# Nanobody variants against Rhodobacterales dihydroorotate dehydrogenase

Target sequence, possibly one domain of the protein: MLIFKILRRPDWDAFRAAGATAGFGIDLVDGFIHFSTAAQVAETAARHFATQSDLVLLALQADALGADLKWEPSRGNALFPHLYRPMTLSDVLWDKSLPLGLSGHIFPEGLW

Starting nanobody (VHH): EVQLVESGGGLVQPGGSLTLSCAASGSTYPIAYMAWYRQAPGKKRELVAGIYLGGRTHYMDSVKGRFTISRDNAKNSVYLQMNSLRAEDTAVYYCAAITLDEDLYPVHYWGQGTLVTVSS

Backbone model:
């Protein structure tokens, strides 16, 4: 099952340069890395990245992340994937640009 | 603005111990995350251990059980206790810190590095 992270381009550049990241923004406050499922990611973009361009979408394989990935209640009492360790570049299956269109961000085909 | 000063590096025999220290100064915000990275000659820099402001820690696999990261929030300091040192631990060790601004954007800071040499 794929899970997704939305990043600003400078954050992606810093992650690539360091090889690992402890998280971004609220992740650093909460002490774990927030991810979204395919069903959740469009709302995440609309709530937290509205009007922002130059975003990157990362995809990870949830079952490859091990026991540090936990599914916990959050927005709307739905379960969201939370990673209780740093994310490494080897955890990332692919990265793609997430462009801003007229009706919000334009996601790659086949996320579902 | 934030400055990181490392200390505690040096030459040590295999099986020995060292404590690295890093003090942060100049921050007007709580330091959300502090970490130790290392870089051996000819290798990419790697995250060794990190610690969040709330105390949660994480370690790379090869150092688990041998290294312990801790922080003193009153002093804005992070420490790395390194036990059972091996030749493979030889590297320059860098202190890193991340602060968050009002919009939760991270600002990254790096120390200059301290050399740890494990050799007989």
């Amino acid at each position: 099952m794929l899970i997704f992270k939305i990043l600003r381009r400078p954050d992606w550049d810093a992650f690539r340069a360091a090889g690992a990241t402890a998280g971004f923004g609220i992740d650093l406050v909460d002490g774990f890395i927030h991810f979204s499922t395919a069903a959740q990611v469009a709302e995440t973009a609309a709530r937290h990245f509205a009007t922002q361009s130059d975003l990157v979408l990362l995809a990870l394989q949830a079952d490859a992340l091990g026991a540090d990935l936990k599914w916990e209640p959050s927005r709307g009492n739905a379960l969201f994937p939370h990673l209780y360790r740093p994310m490494t570049l080897s955890d990332v299956l692919w990265d793609k640009s997430l462009p801003l269109g007229l009706s919000g961000h334009i996601f790659p085909e086949g996320l579902w | 603005e934030v400055q990181l000063v490392e200390s505690g590096g040096g030459l040590v025999q295999p099986g020995g111990s060292l404590t690295l220290s890093c003090a942060a100064s100049g921050s007007t915000y709580p330091i959300a995350y502090m970490a130790w990275y290392r870089q051996a000659p000819g290798k990419k820099r790697e995250l060794v251990a990190g610690i969040y402001l709330g105390g949660r820690t994480h370690y790379m696999d090869s150092v688990k059980g041998r290294f312990t990261i801790s922080r003193d929030n009153a002093k804005n300091s992070v420490y790395l206790q390194m036990n059972s040192l091996r030749a493979e631990d030889t590297a320059v060790y860098y202190c890193a810190a991340i602060t968050l601004d009002e919009d939760l954007y991270p600002v990254h800071y790096w120390g200059q590095g301290t050399l740890v040499t494990v050799s007989s």

The site on the target centered on residues A20 to F32, a stretch of loop and helix that includes A22 and L28. Around it lay R8 on a strand, a helical surface with D11, A14 and A18, and the loop from Y84 to P86. Numbering is sequential along each chain and follows no antibody scheme.

All structures and binding outcomes here were predicted, and none was measured. Each candidate was made from, and compared with, the best design at that point, called the template.

## L104->P

L104->P read as a large loss for predicted binding. In the template, this CDR3 leucine rested against target I26, but the candidate could not be placed reliably. Proline shortens the side chain and restricts the backbone, and either may have disturbed the loop.

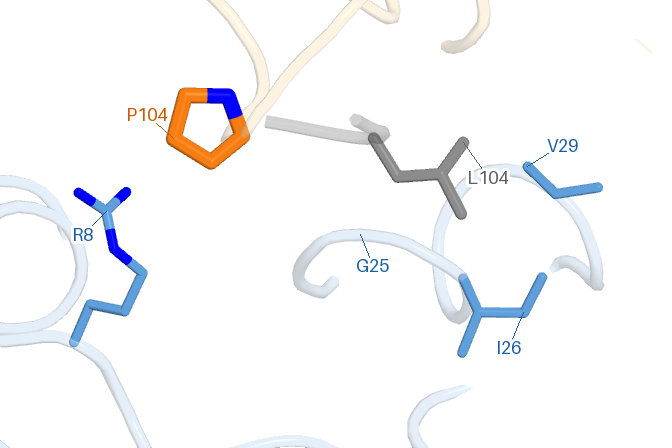
L104->P overlaid on the template's pose, with the old side chain gray, the new one orange, and target R8, G25, I26 and V29 blue. These views use one predicted model apiece and draw its polar contacts as dashes; some don't hold up in repeat predictions, and the text doesn't count them.

## L104->S

When L104->S was modeled, the complex was strongly destabilized. Serine is small and polar, a poor substitute for leucine against target I26, and no dependable pose emerged. CDR3, with its starting sequence, may have relied on that nonpolar contact. L104 stayed.

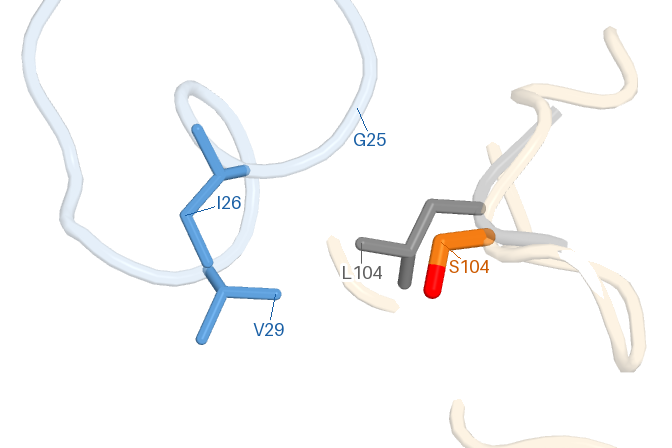
L104->S beside target G25, I26 and V29.

## Y33->P

The candidate with Y33->P was predicted to bind far more loosely than the template. The CDR1 tyrosine had covered target A22 and L28. Proline offers neither an aromatic face nor a backbone NH, which may explain why no clear binding mode was found. The change was dropped.

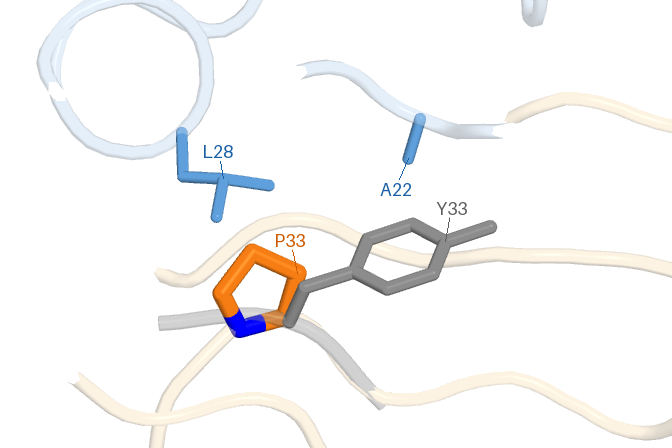
Y33->P overlaid on the template's pose, near target A22 and L28.

## R56->D

Owing to R56->D, the modeled complex weakened sharply and lost its defined pose. The CDR2 arginine had hydrogen-bonded to the backbone of target G31 and leaned on Y84. Aspartate reverses the charge and may have been repelled by nearby target D30. R56 stayed.

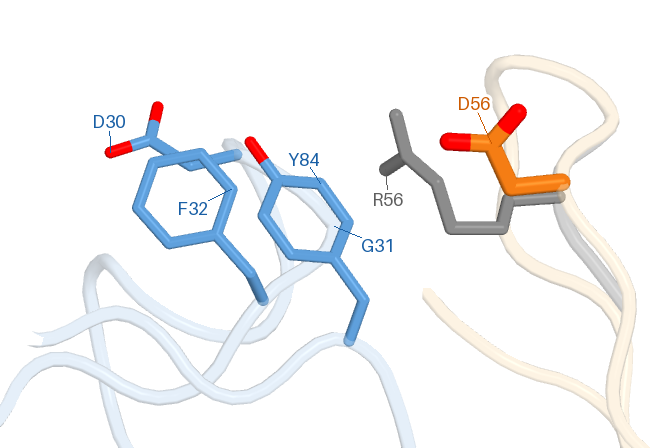
R56->D with target D30, G31, F32 and Y84.

## H58->S

H58->S was flagged as a large loss of predicted affinity. The CDR2 histidine had lain against target P86, a favorable pairing of rings. Serine was probably too short to replace it, although the candidate's placement was too uncertain to check. H58 stayed.

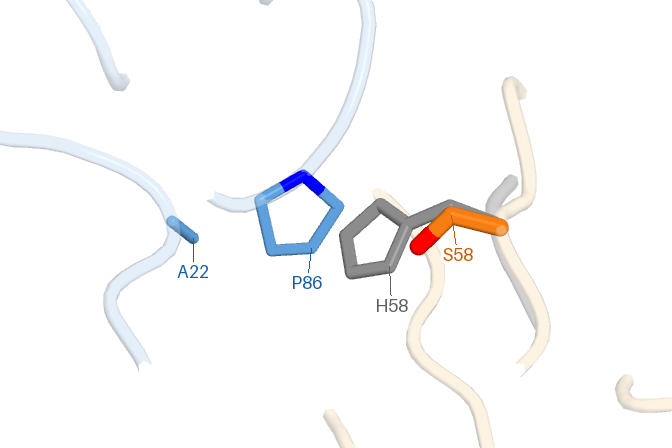
H58->S near target A22 and P86.

## I98->F

Model output for I98->F showed severely impaired binding. In the template, this CDR3 isoleucine touched target L28, whereas the candidate had no trustworthy pose. Phenylalanine is also hydrophobic, so its bulk or shape was the likelier problem. The starting design remained the template.

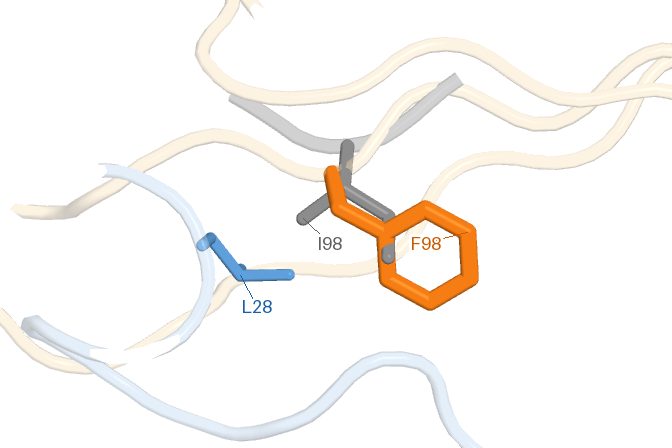
I98->F next to target L28.

## Y33->W

Y33->W came out as a gain for predicted binding. Tryptophan met the same target residues as tyrosine, A22 and L28, and its larger ring plausibly covered them better. Elsewhere, binder Y37 gained a contact with target A18 and a hydrogen bond to the A20 backbone, while binder R56 shifted its packing from target Y84 to G31. This candidate became the template.

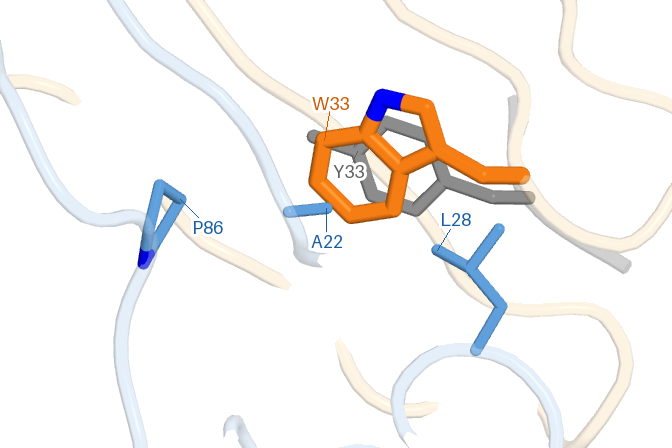
Y33->W with target A22, L28 and P86.

## I98->L

When I98->L was modeled, the complex was greatly destabilized, with no reliable placement. Leucine matches isoleucine in size but branches one carbon farther from the backbone. The fit against target L28 therefore seemed sensitive to shape as well as volume. The change was dropped.

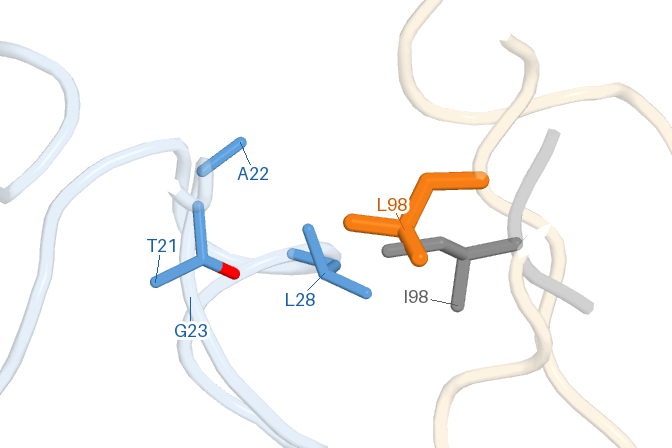
I98->L near target T21, A22, G23 and L28.

## Y52->F, H58->N, D103->N and L104->Y

Evaluated together, Y52->F, H58->N, D103->N and L104->Y gave a much looser predicted binder. In the template, Y52 contacted target A22, L28 and G31, H58 met P86, and L104 met G25 and I26, while D103 had no steady partner. The candidate lacked a clear pose and was set aside. Losing the ring at binder position 58 may have contributed, but no change was isolated.

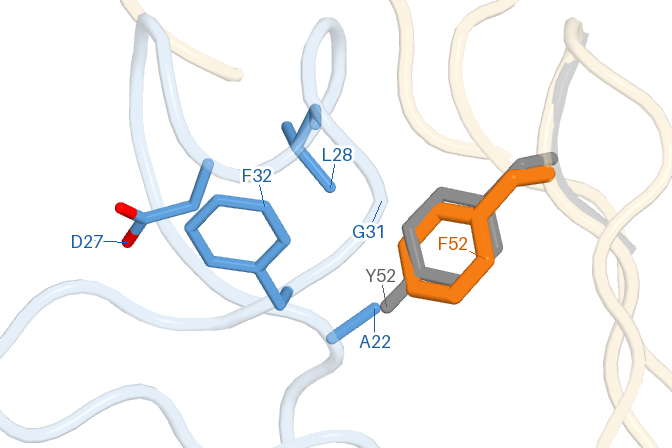
Y52->F with target A22, D27, L28, G31 and F32.

## Y52->N, L104->G, Y105->F and P106->G

Owing to Y52->N, L104->G, Y105->F and P106->G, the computed complex weakened greatly and could not be positioned with confidence. The set removed the ring over target A22, L28 and G31, and altered the CDR3 residues touching target G25, I26, R8 and F24. Lost aromatic packing and a loop loosened by two glycines were both possible causes. None of the set was carried forward.

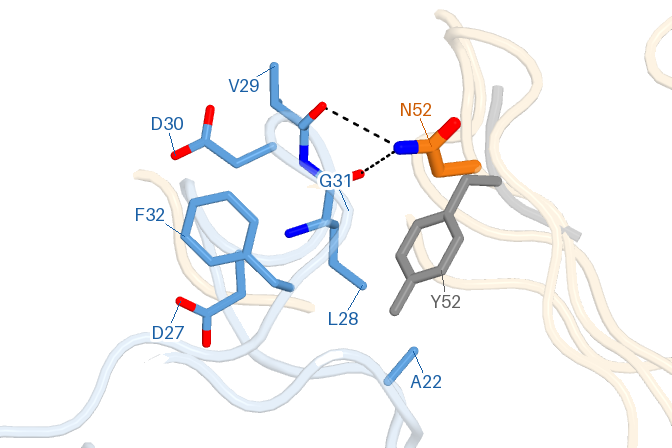
Y52->N near target A22 and D27 through F32.

## V107->S

V107->S was flagged as a gain in predicted affinity. Neither valine nor serine at this CDR3 position made steady contact with the target, so the contacts did not explain the result. A small polar residue may simply have suited the loop better. The candidate became the template, carrying W33 and S107.

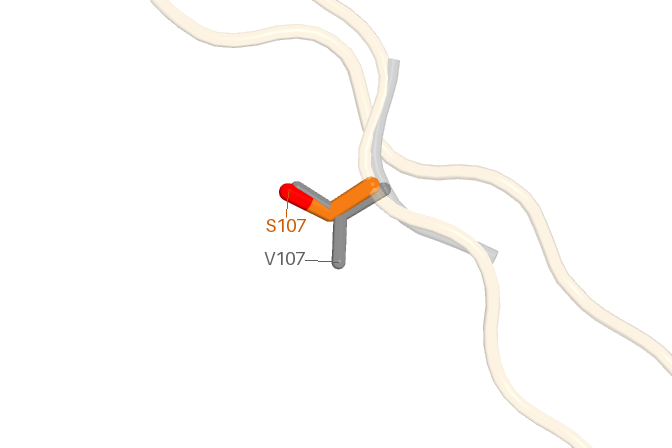
V107->S, with no target residue close enough to be drawn.

## W33->A

For W33->A, the model reported badly impaired binding and no dependable pose. Alanine left only a methyl group where the indole had covered target A22 and L28. Together with the proline result, this suggested that the patch needed a broad side chain. W33 stayed.

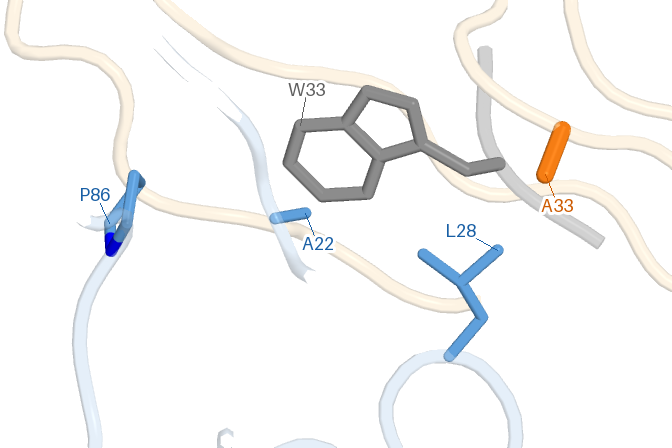
W33->A with target A22, L28 and P86.

## R56->Y

R56->Y amounted to a loss for predicted binding. Arginine had both touched target G31 and hydrogen-bonded to its backbone, whereas tyrosine made no lasting contact. A large, rigid ring may have fitted this spot less easily than the flexible arginine. The template was unchanged.

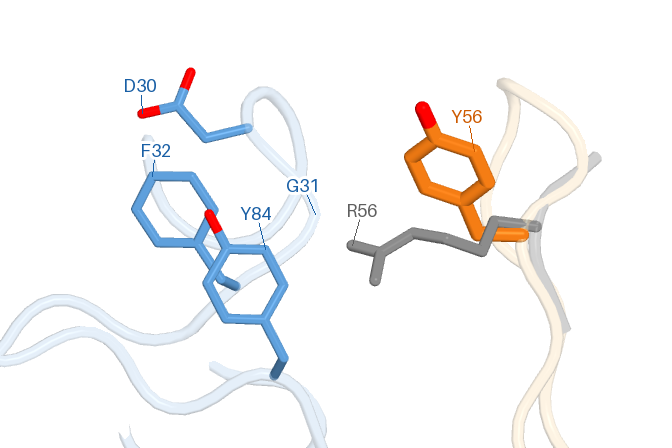
R56->Y beside target D30, G31, F32 and Y84.

## Y52->F, L100->I, L104->Q and H108->P

When Y52->F, L100->I, L104->Q and H108->P were modeled, the complex was heavily destabilized and its geometry uncertain. Binder H108 had hydrogen-bonded to target D11 and rested on A14 and F24, while the other three residues covered target A22, G25, I26, L28 and G31. Proline cannot supply that hydrogen bond, though its share of the loss could not be separated. The set was dropped.

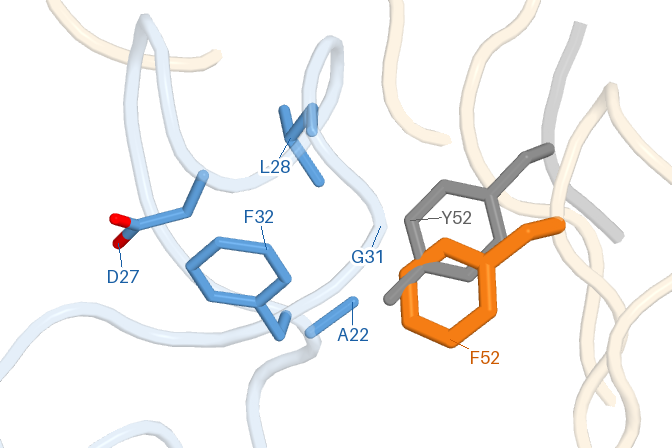
Y52->F near target A22, D27, L28, G31 and F32.

## I98->V

The candidate with I98->V was predicted to bind more tightly than the template. Valine kept the contact with target L28, and binder W33 now also reached target P86. Valine retains isoleucine's branch next to the backbone with one carbon fewer, which may have let the surfaces settle closer. V98 joined the template.

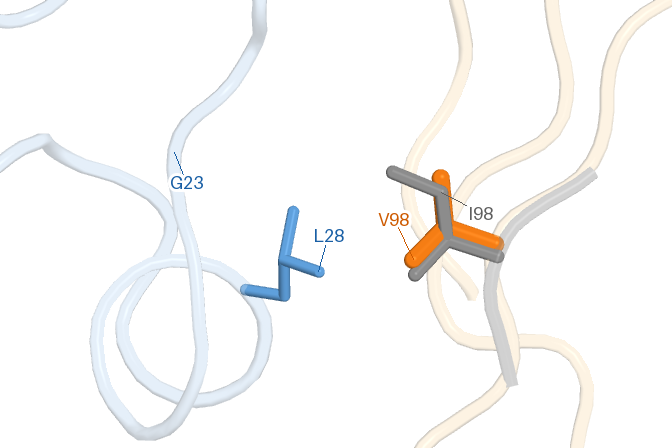
I98->V beside target G23 and L28.

## R56->H

With R56->H, the modeled complex stayed about as strong as before. Histidine gave up arginine's hydrogen bond and packing at target G31 without finding another steady partner. Those contacts thus seemed dispensable here, and the losses with aspartate and tyrosine may have reflected charge and bulk instead. The template kept R56.

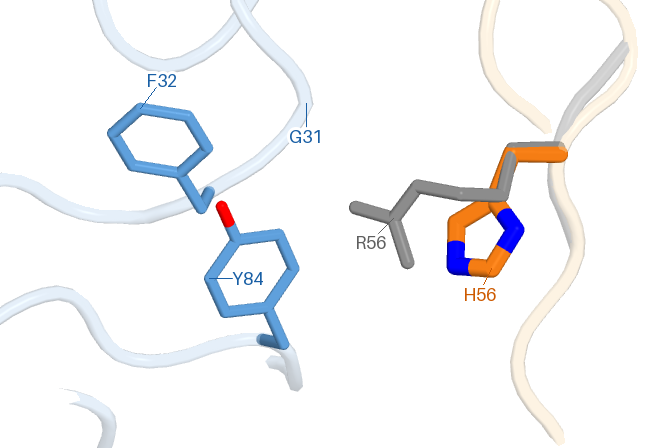
R56->H with target G31, F32 and Y84.

## Y52->F, L104->G, Y105->I and P106->S

The set of Y52->F, L104->G, Y105->I and P106->S was flagged as a gain in predicted affinity. F52 held target A22, L28 and G31 without the hydroxyl, and I105 still met target R8. G104 lost target I26 and only grazed G25, while S106 traded proline's contacts with target D11 and F24 for a hydrogen bond to the G25 backbone. Binder W33 lost touch with target P86.

The new hydrogen bond may have offset the missing leucine in a reshaped CDR3, but no single change could be credited. All four entered the template.

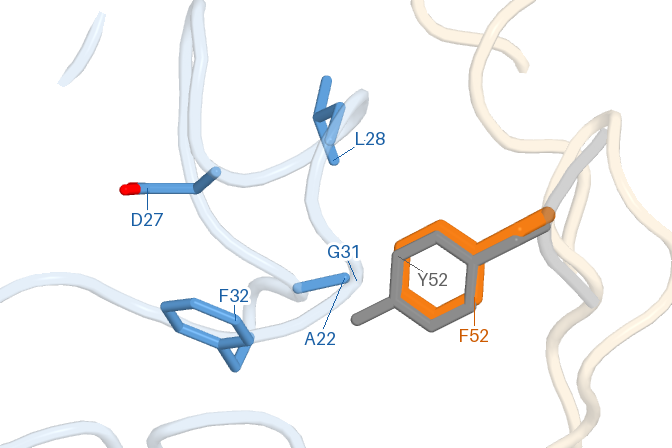
Y52->F among target A22, D27, L28, G31 and F32.

## W33->I, V98->N, G104->S and H108->I

Model output for W33->I, V98->N, G104->S and H108->I indicated greatly impaired binding, with no settled pose. The set removed the indole over target A22 and L28, put a polar amide beside L28, and took away the hydrogen-bond partner of D11. Binder G104 had only brushed target G25. Several changes could have contributed, and none was kept.

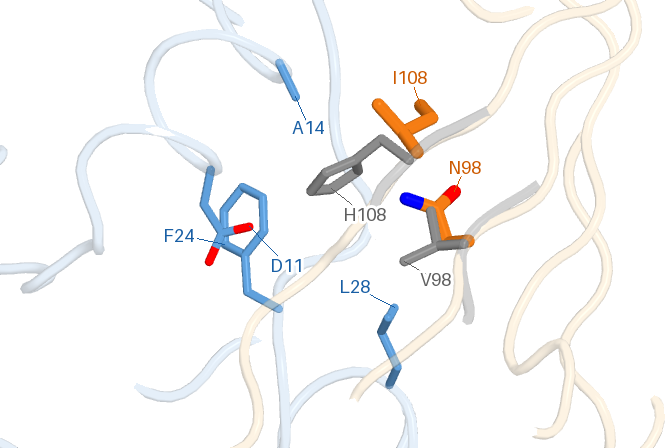
H108->I and V98->N overlaid on the template's pose, with target D11, A14, F24 and L28.

## W33->G, F52->W, R56->S and S106->Y

Together, W33->G, F52->W, R56->S and S106->Y read as a large loss for predicted binding. One ring over target A22 and L28 vanished, the other grew, and the residues bonded to the backbones of target G31 and G25 were replaced. No reliable pose remained. Losing W33 was a plausible cause, given the alanine result, but was not isolated here. The template stood.

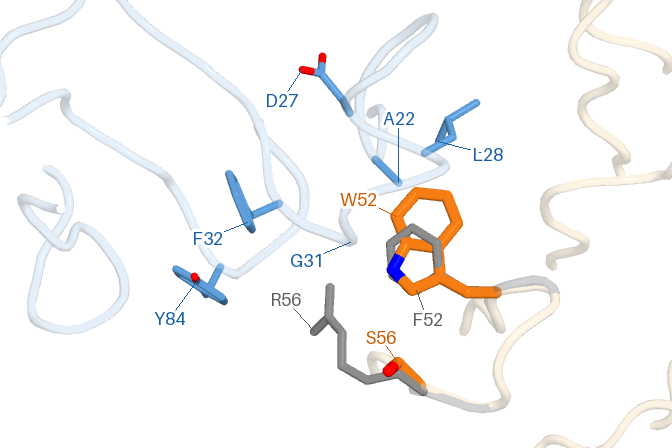
F52->W and R56->S overlaid on the template's pose, with target A22, D27, L28, G31, F32 and Y84.

## The top-ranked design and what the predictions favored

The best design carried Y33->W, Y52->F, I98->V, L104->G, Y105->I, P106->S and V107->S. It ranked far above the start in predicted binding, and its interface was modeled with confidence.

Final sequence: EVQLVESGGGLVQPGGSLTLSCAASGSTYPIAWMAWYRQAPGKKRELVAGIFLGGRTHYMDSVKGRFTISRDNAKNSVYLQMNSLRAEDTAVYYCAAVTLDEDGISSHYWGQGTLVTVSS

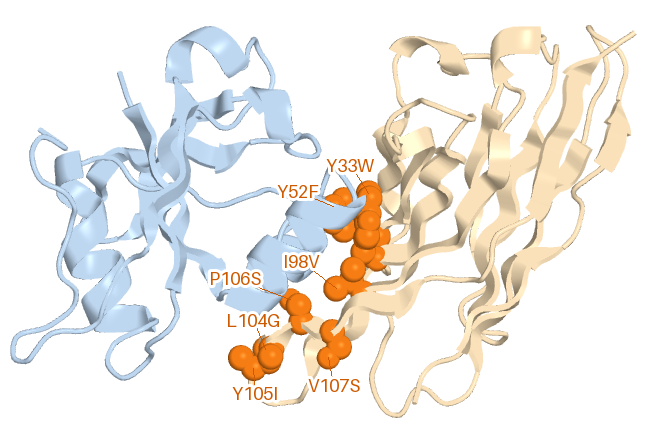
The whole final complex, with the target pale blue, the binder pale orange, and side chains that differ from the start as orange spheres.

The predictions favored a close-fitting hydrophobic cluster around target L28 and neighboring A22, built from binder A32, W33, F52, V98 and L100. Position 33 did best with a broad aromatic, tryptophan ahead of tyrosine. Position 52 accommodated tyrosine or phenylalanine, and position 98 preferred a compact side chain branched next to the backbone, valine ahead of isoleucine.

Around that cluster, binder H58 and L47 covered target P86, Y37 and W110 met target A18, and I105 met target R8. Hydrogen bonds ran from binder Y37, R56 and S106 to the target backbone, and from H108 to target D11. Position 56 tolerated histidine as well as arginine, and serine outranked valine at 107 without a steady contact.

The predictions disfavored proline or alanine at binder position 33, leucine or phenylalanine at 98, aspartate or tyrosine at 56, and serine at 58. Replacing H108 fared poorly, though it was only tried in combinations. L104 was replaced successfully only in a set that also changed its neighbors, so the predictions favored treating that stretch of CDR3 as a unit.